# Substitutions in an antibody Fv against acyl carrier protein

The target was a bacterial acyl carrier protein: MANAITEEAVQKTVYEALPQFGVDEGDITREATFEDLDVDSLDLAELSQIIEDEYGVALKGDDVGKIKTVGDAIDLVVQKGA

The starting Fv, numbered sequentially along each chain, was: VH: QVQLQQSRAELARPGASVKMSCKASGYPLKFLELQWVKQRPGQALEWIGYIFAYFELTKNNQKFKDKATLTADKSSSTAYMQLSSLTSDDSAVYYCARTSTRGDYWGQGTTLTVSS VL: DIVLTQSPAILSVTPGDSVSLSCRASQSVGNYLHWYQQRSHESPRLLITYASRRISGIPSRFSGNGSGTDFTLNINSVETEDFGMYFCQQYNIESGTFGGGTKLEIK

Backbone model:
Amino acid sequence: MANAITEEAVQKTVYEALPQFGVDEGDITREATFEDLDVDSLDLAELSQIIEDEYGVALKGDDVGKIKTVGDAIDLVVQKGA
Amino acid sequence: QVQLQQSRAELARPGASVKMSCKASGYPLKFLELQWVKQRPGQALEWIGYIFAYFELTKNNQKFKDKATLTADKSSSTAYMQLSSLTSDDSAVYYCARTSTRGDYWGQGTTLTVSS
Amino acid sequence: DIVLTQSPAILSVTPGDSVSLSCRASQSVGNYLHWYQQRSHESPRLLITYASRRISGIPSRFSGNGSGTDFTLNINSVETEDFGMYFCQQYNIESGTFGGGTKLEIK
Repeated sequence: MANAITEEAVQKTVYEALPQFGVDEGDITREATFEDLDVDSLDLAELSQIIEDEYGVALKGDDVGKIKTVGDAIDLVVQKGA
Repeated sequence: QVQLQQSRAELARPGASVKMSCKASGYPLKFLELQWVKQRPGQALEWIGYIFAYFELTKNNQKFKDKATLTADKSSSTAYMQLSSLTSDDSAVYYCARTSTRGDYWGQGTTLTVSS
Repeated sequence: DIVLTQSPAILSVTPGDSVSLSCRASQSVGNYLHWYQQRSHESPRLLITYASRRISGIPSRFSGNGSGTDFTLNINSVETEDFGMYFCQQYNIESGTFGGGTKLEIK
């Protein structure tokens, strides 16, 4: 059974995953862009896999083009999981 | 460590098609954003496009939209590029590559010669 | 379509010289600008990504700067292994293109 999908839970998952890609914890905000955090497409694919494993939500195709900030990713996961 | 092994040199006639491969090892192909690049002898690099299997994304340079078709086979960890309606202008070295903020990995290149 | 114009086409220098290579985009590309080196008979090698981020293992004599339309690759104190071709690339999820290249050759 997938974990409950709430903004708080998804944010916690994302905020805990980003340092594993070398992101400075002090730089992580909902408004930060993945570009500014030096998060590349490999990192995004691995983050998306973490999200899929935890919540059963897959980010594919057109979804990826909508993601610019950390907040965008969180909101999209919550939206798709509703 | 990612390694990209490309298929052997090709010799083709004008009007034919060829299909080149790029086999990834050391990391799952589906997580690689693989670019394809053309370089004619003594010329600049030309971007053909990319395929990103995990996200189900493929983009082509408009110049190559009807020339090059990019696919991937996750089970064999191999990406493919098919070039159609070959002309002498298609004679070049073709590279597959994965680039990121962590570094890059390039195949060794596949040389295509189209005999006019 | 985005066009990248690299200048000069050829730089002839002596080892120890410092040089700057220019890449100008026909429209803004933000910081989605990447620099590659290609030595004779080799695959290209990424030097700088996102305009200014040096790739691990690339010597500190290489640096990049710029944003939008004007970008520069700097090489401080050129070494003999630095001779070859240098390409800039605009590349993101939407599109990609290469500049025409700058040849760095020994004077």

All structures and outcomes described here were computed predictions, and none was tested experimentally.

## The heavy-chain loops and their light-chain neighbours

According to the model, the first candidate, heavy F31K, likely diminished binding greatly. In CDR-H1, the phenylalanine had rested against A45 and Q49 on a target helix, whereas with lysine the complex could not be modelled reliably. The starting design may have depended on that nonpolar contact, and it remained the baseline.

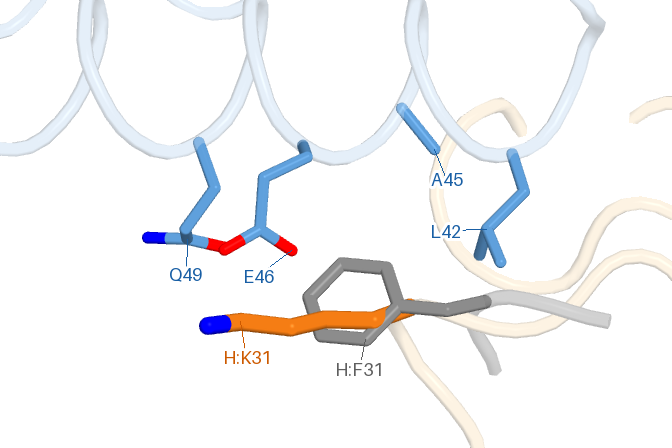
Heavy F31K is shown near target L42, A45, E46 and Q49, with the old side chain gray, the new one orange and target residues blue. The close-ups each come from a single predicted structure, whose polar contacts are dashed; the description keeps to bonds found in a majority of the models.

For heavy T101I, the prediction was, in short, better binding. The CDR-H3 threonine had hydrogen-bonded to target D40 through both backbone and side chain, while isoleucine lay against target D38 instead. The larger side chain may have seated the loop more favorably on this acidic stretch, despite the lost bonds. This candidate became the baseline.

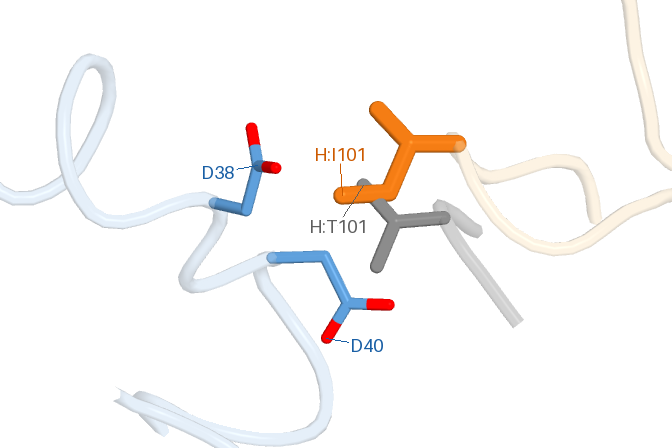
Heavy T101I is shown with target D38 and D40.

In this binder, heavy E56F + light I93P was predicted to hinder binding severely. The new CDR-H2 phenylalanine still touched target K60 but offered no complementary charge, and the CDR-L3 proline gave up isoleucine's contact with target V64. Heavy F55 gained contact with target K60, but heavy Y54 lost its backbone hydrogen bond to that residue, heavy L57 left target V64, and light N31 lost its bond to target E35. Neither substitution could be blamed alone, and neither was kept.

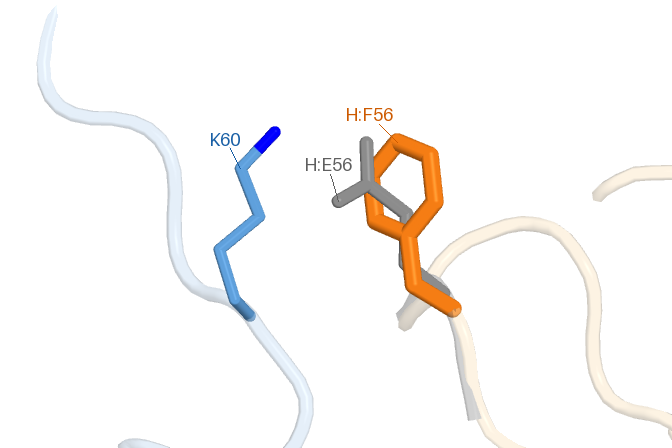
Heavy E56F is shown beside target K60.

When heavy R102K + light R53K was introduced, the predicted complex was tighter. In CDR-H3, lysine preserved arginine's hydrogen bonds to the backbone of target F21 and D38 and its salt bridge with target D43, although the bridge to target D40 became a simple contact. In CDR-L2, lysine kept the salt bridge with target D38 and added a bond to the backbone of target E35, a residue that light Y50 now also touched. Compact cationic groups may have fitted this acidic surface better. Both substitutions entered the baseline, their contributions unresolved.

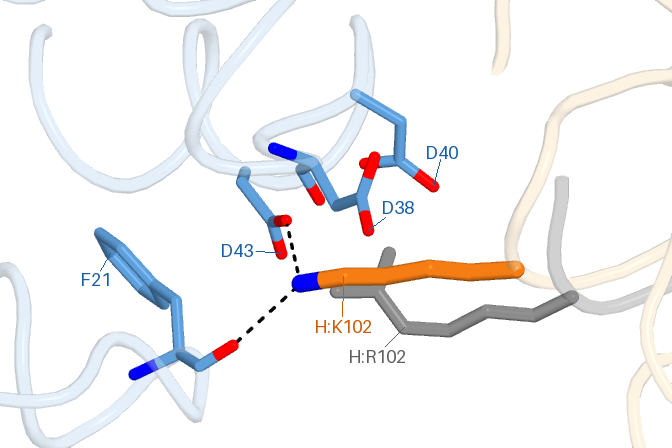
Heavy R102K is shown among target F21, D38, D40 and D43.

The expected effect of heavy K30E + light I55L on affinity was beneficial. The CDR-H1 lysine had hydrogen-bonded to target Q49, whereas glutamate made no lasting contact, nor did either residue at light position 55 in CDR-L2. Heavy Y27 also lost its packing against target E46, and heavy Y54 its bonds to target E52 and the backbone of target S48. These losses did not explain the improvement, but the pair was carried forward.

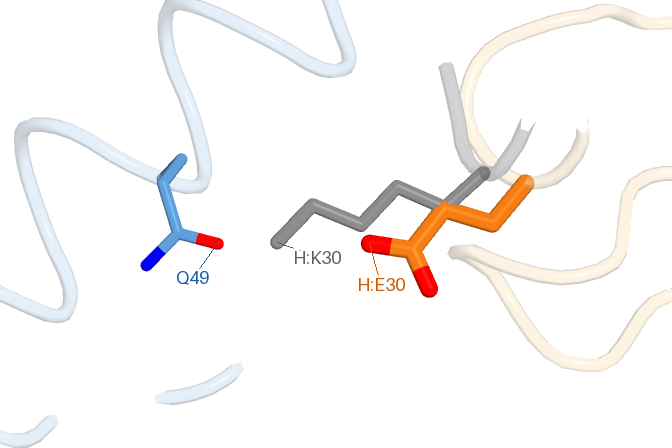
Heavy K30E is shown with target Q49.

Judging by the model, heavy F31K on this baseline likely had no effect on binding. Like phenylalanine, lysine lay against target A45 and E46, and it added a salt bridge with the latter. The contrast with the first candidate suggested that tolerance here depended on the rest of the binder. The baseline kept phenylalanine.

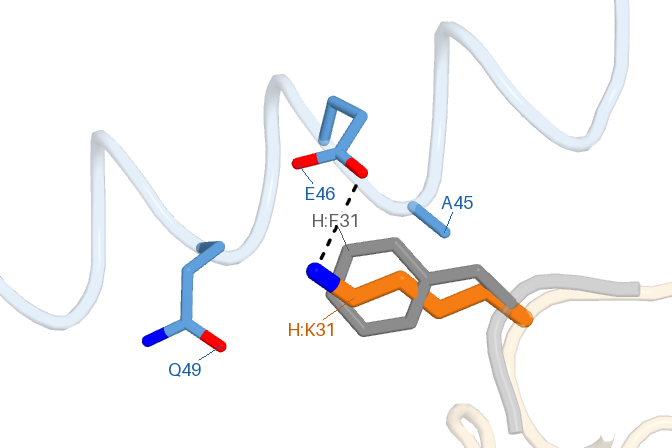
Heavy F31K is shown with target A45, E46 and Q49.

## The light-chain rim and the acidic patch

The forecast for light G30D + I93W was, briefly, no change. Light position 30 in CDR-L1 engaged the target with neither residue, while tryptophan covered target V64 and G65 as isoleucine had. Heavy F31 shifted from target E46 to L42, and heavy Y54 and L57 lost packing against target Q49 and V64, respectively. The pair was not adopted.

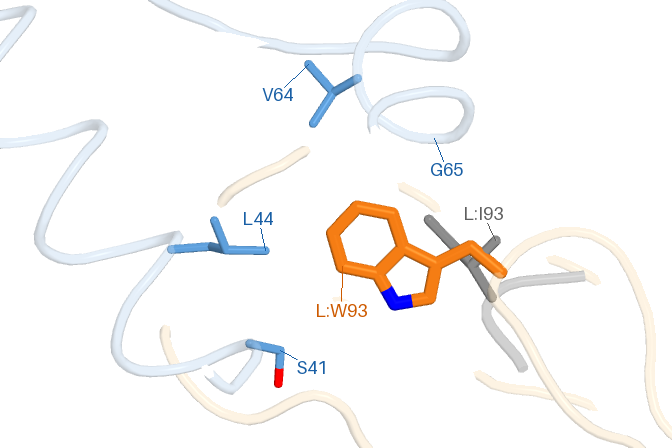
Light I93W is shown with target S41, L44, V64 and G65.

For this Fv, heavy K59H + K102T was expected to hinder binding greatly, and no dependable complex emerged. Heavy K59 in CDR-H2 had only grazed target D62, whereas heavy K102 had bonded to target F21, D38 and D43. Threonine's lack of reach and charge was thus the likelier cause, though it was not tested alone. The baseline stood.

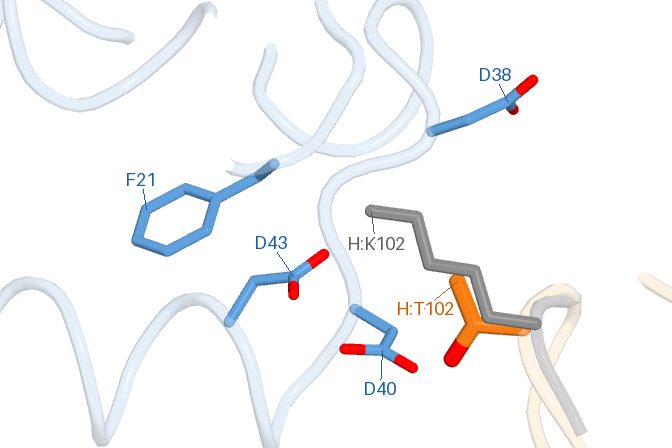
Heavy K102T is laid onto the earlier design's pose, beside target F21, D38, D40 and D43.

With light G30D introduced alone, the modelled complex was weaker. Aspartate again found no stable partner, but light N31 lost its hydrogen bond to target E35, and heavy Y27 its bond to target E46. Heavy F31 again moved from target E46 to L42, and light Y32 settled against target E35 and K68. Replacing a flexible glycine may have disturbed CDR-L1, although no net cost had appeared alongside light I93W. Glycine was retained.

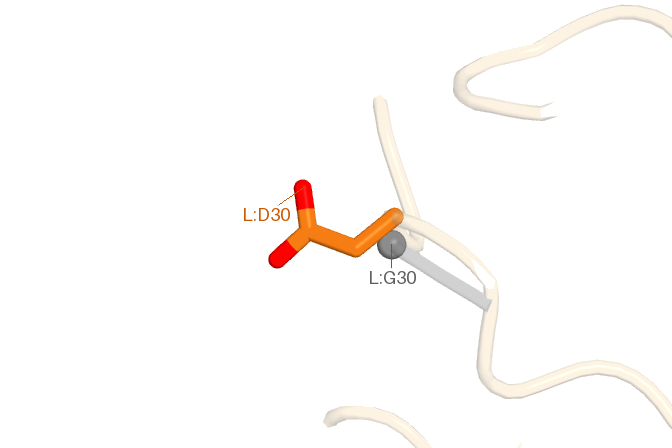
Light G30D is shown with the old binder laid onto the new pose and no target residue close enough to draw.

The computed effect of heavy F55Y + K102L on affinity was strongly detrimental, and the binding pose changed. In CDR-H2, phenylalanine had nestled among target L44, A45, S48 and V64, with a backbone bond to target G61; tyrosine kept only target A45 and S48. Leucine abandoned lysine's polar network for target E46, Q49 and I50. A hydroxyl in a largely nonpolar site, the missing charge, or both could have been responsible. Neither was carried forward.

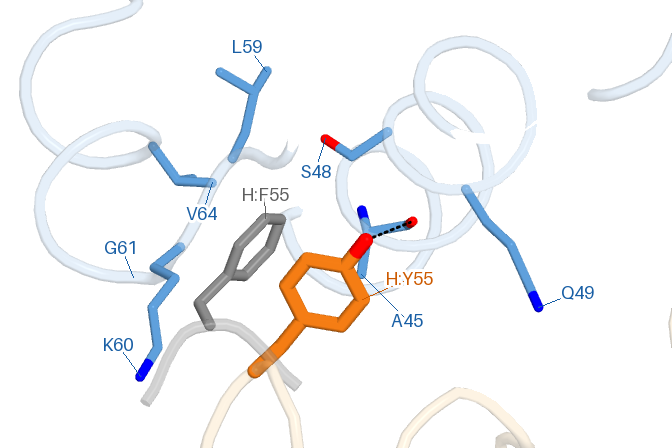
Heavy F55Y is shown with target A45, S48, Q49, L59, K60, G61 and V64.

From the model's results, light Y32N + Y50P likely diminished binding. The CDR-L1 tyrosine had brushed target E35 and K68, but asparagine held no contact. Proline in CDR-L2 still met target E35, yet light N31 lost its bond to that residue and heavy I101 left target D38. The aromatic side chains may have supported neighbouring contacts, and both stayed in the baseline.

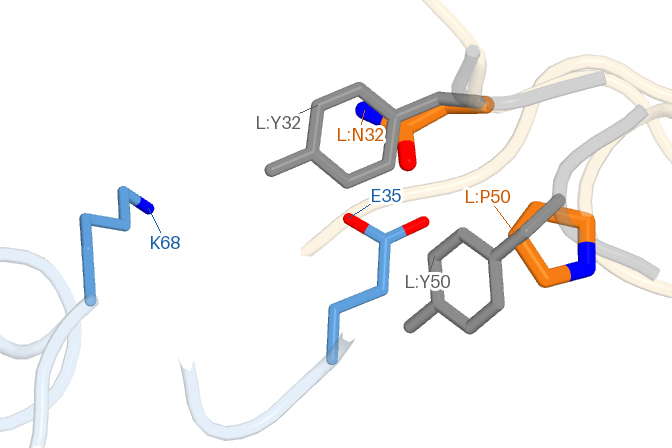
Light Y32N + Y50P is shown with target E35 and K68.

## CDR-H1, CDR-L3 and supporting positions

In short, heavy Y27K + F31L was predicted to leave binding unchanged. In CDR-H1, lysine kept tyrosine's contact with target L42 and replaced its hydrogen bond to target E46 with a salt bridge. Leucine kept target A45, exchanging target E46 for L42 and Q49. Heavy Y54 regained its bond to target E52, while light I93 lost target V64. The exchanges appeared to balance, and the baseline was unaltered.

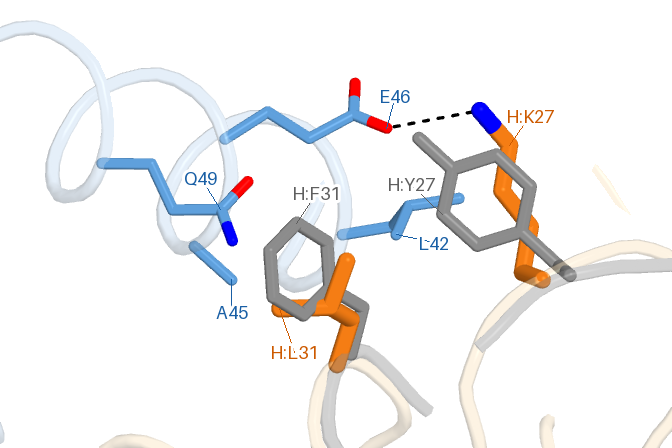
Heavy Y27K + F31L is shown with target L42, A45, E46 and Q49.

For this binder, heavy L34I was modelled as binding-neutral. Neither isomer at this CDR-H1 position made a persistent target contact, consistent with a conservative change outside the interface. Leucine was kept.

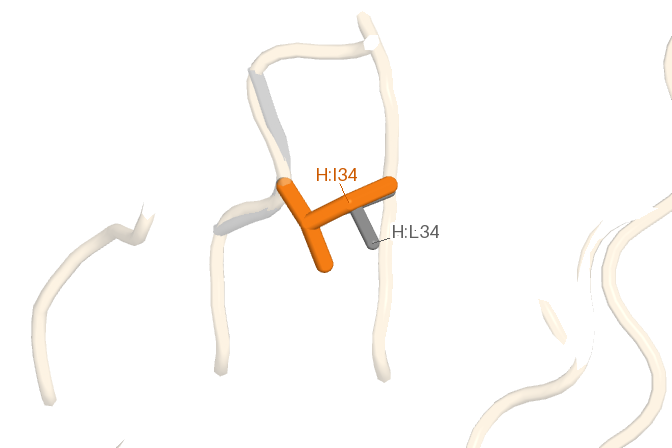
Heavy L34I is shown with no target residue near enough to draw.

When heavy G103A + light I93W was introduced, predicted binding was no different. Neither glycine nor alanine in CDR-H3 engaged the target, and tryptophan again took over target V64 and G65. Heavy F31, Y54 and L57 shifted as they had with light G30D + I93W. The extra bulk seemed merely tolerated and was not retained.

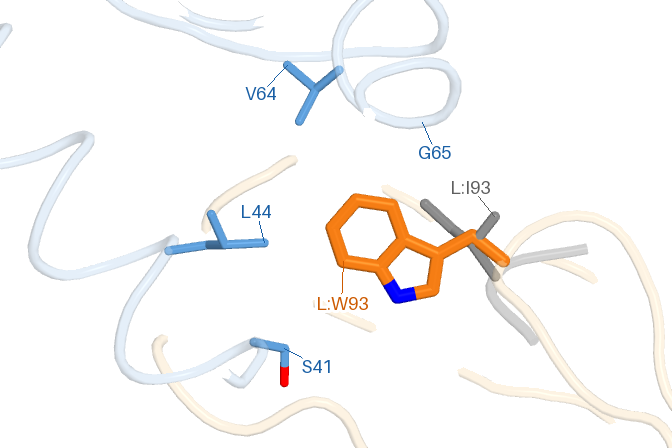
Light I93W is shown near target S41, L44, V64 and G65.

The predicted effect of heavy E33T + I101K on affinity was severely detrimental. The CDR-H1 glutamate had hydrogen-bonded to target S41, and isoleucine had leaned on target D38, but the candidate could not be placed with confidence. Threonine may have been too short to reach the serine, or lysine may have fitted poorly despite the nearby acids. Both were discarded.

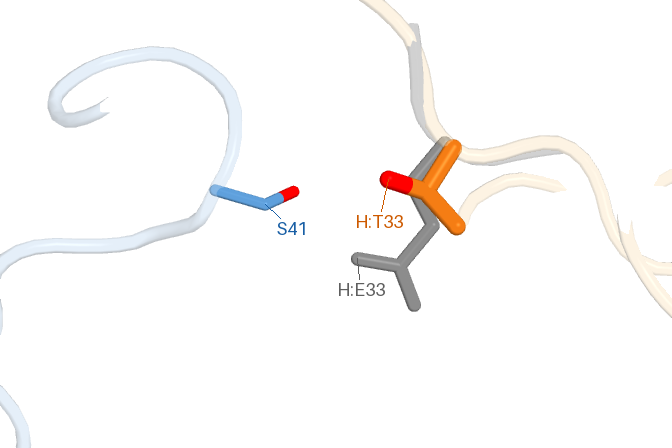
Heavy E33T is laid onto the earlier design's pose, beside target S41.

By the model's account, heavy T58I + light I93W likely had no effect on binding. Heavy position 58 in CDR-H2 made no lasting contact before or after, and tryptophan preserved the contacts with target V64 and G65. Heavy Y54 gained a hydrogen bond to target Q49, perhaps offsetting the separation of heavy L57 from target V64. The baseline was kept.

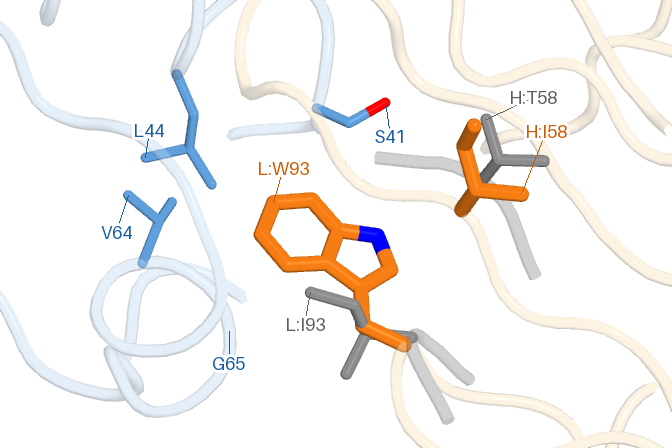
Heavy T58I + light I93W is shown with target S41, L44, V64 and G65.

For light Y91F, the prediction was simply much worse binding. Neither residue at this CDR-L3 position steadily touched the target, yet heavy L57 and light I93 both lost contact with target V64. The tyrosine hydroxyl may have organised these loops from within the Fv, although the contacts did not establish this. Tyrosine was retained.

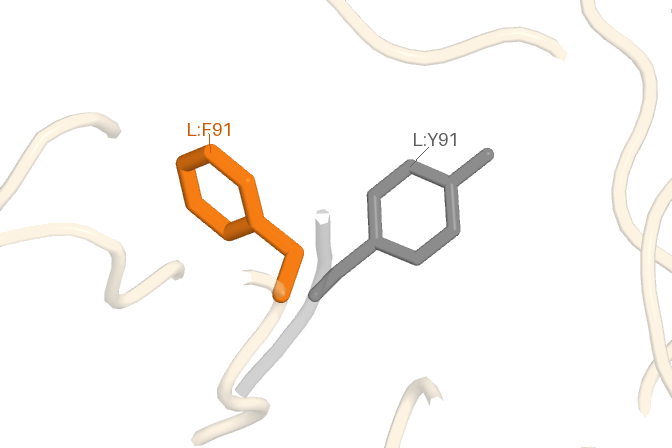
Light Y91F is shown with no target residue close enough to draw.

## The interface as a whole

The best design combined heavy K30E + T101I + R102K with light R53K + I55L, and was predicted to bind far better than the start, through a confidently modelled interface.

Its sequence was: VH: QVQLQQSRAELARPGASVKMSCKASGYPLEFLELQWVKQRPGQALEWIGYIFAYFELTKNNQKFKDKATLTADKSSSTAYMQLSSLTSDDSAVYYCARTSIKGDYWGQGTTLTVSS VL: DIVLTQSPAILSVTPGDSVSLSCRASQSVGNYLHWYQQRSHESPRLLITYASKRLSGIPSRFSGNGSGTDFTLNINSVETEDFGMYFCQQYNIESGTFGGGTKLEIK

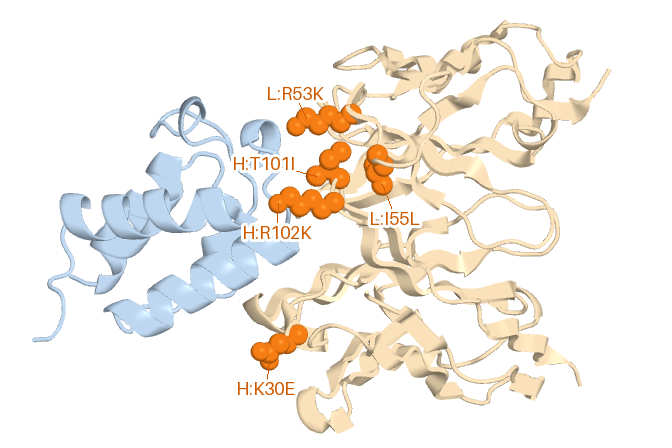
The final complex is shown with the target pale blue, the binder pale orange and side chains that differ from the start as orange spheres.

At the acidic patch formed by target E35, D38, D40 and D43, the predictions favored lysines at heavy 102 and light 53, supported by the charge of heavy R98 and hydrogen bonds from heavy S100 and light N31. Between these polar contacts, they preferred nonpolar isoleucine to threonine at heavy 101. Along the target helix beginning at S41, and across to target V64, they favored a largely hydrophobic surface built from heavy F52, Y54, F55 and L57 and light I93, with heavy E33 bonding to target S41.

Heavy positions 27 and 31 accepted other side chains with substantial nonpolar portions in the improved binder, and light 93 accepted tryptophan, all without predicted gain. The predictions argued against removing the hydroxyl of light Y91 or introducing light G30D alone. They also disfavored paired substitutions that neutralised heavy 102, shortened heavy E33 while charging heavy 101, or placed proline at light 50 or 93.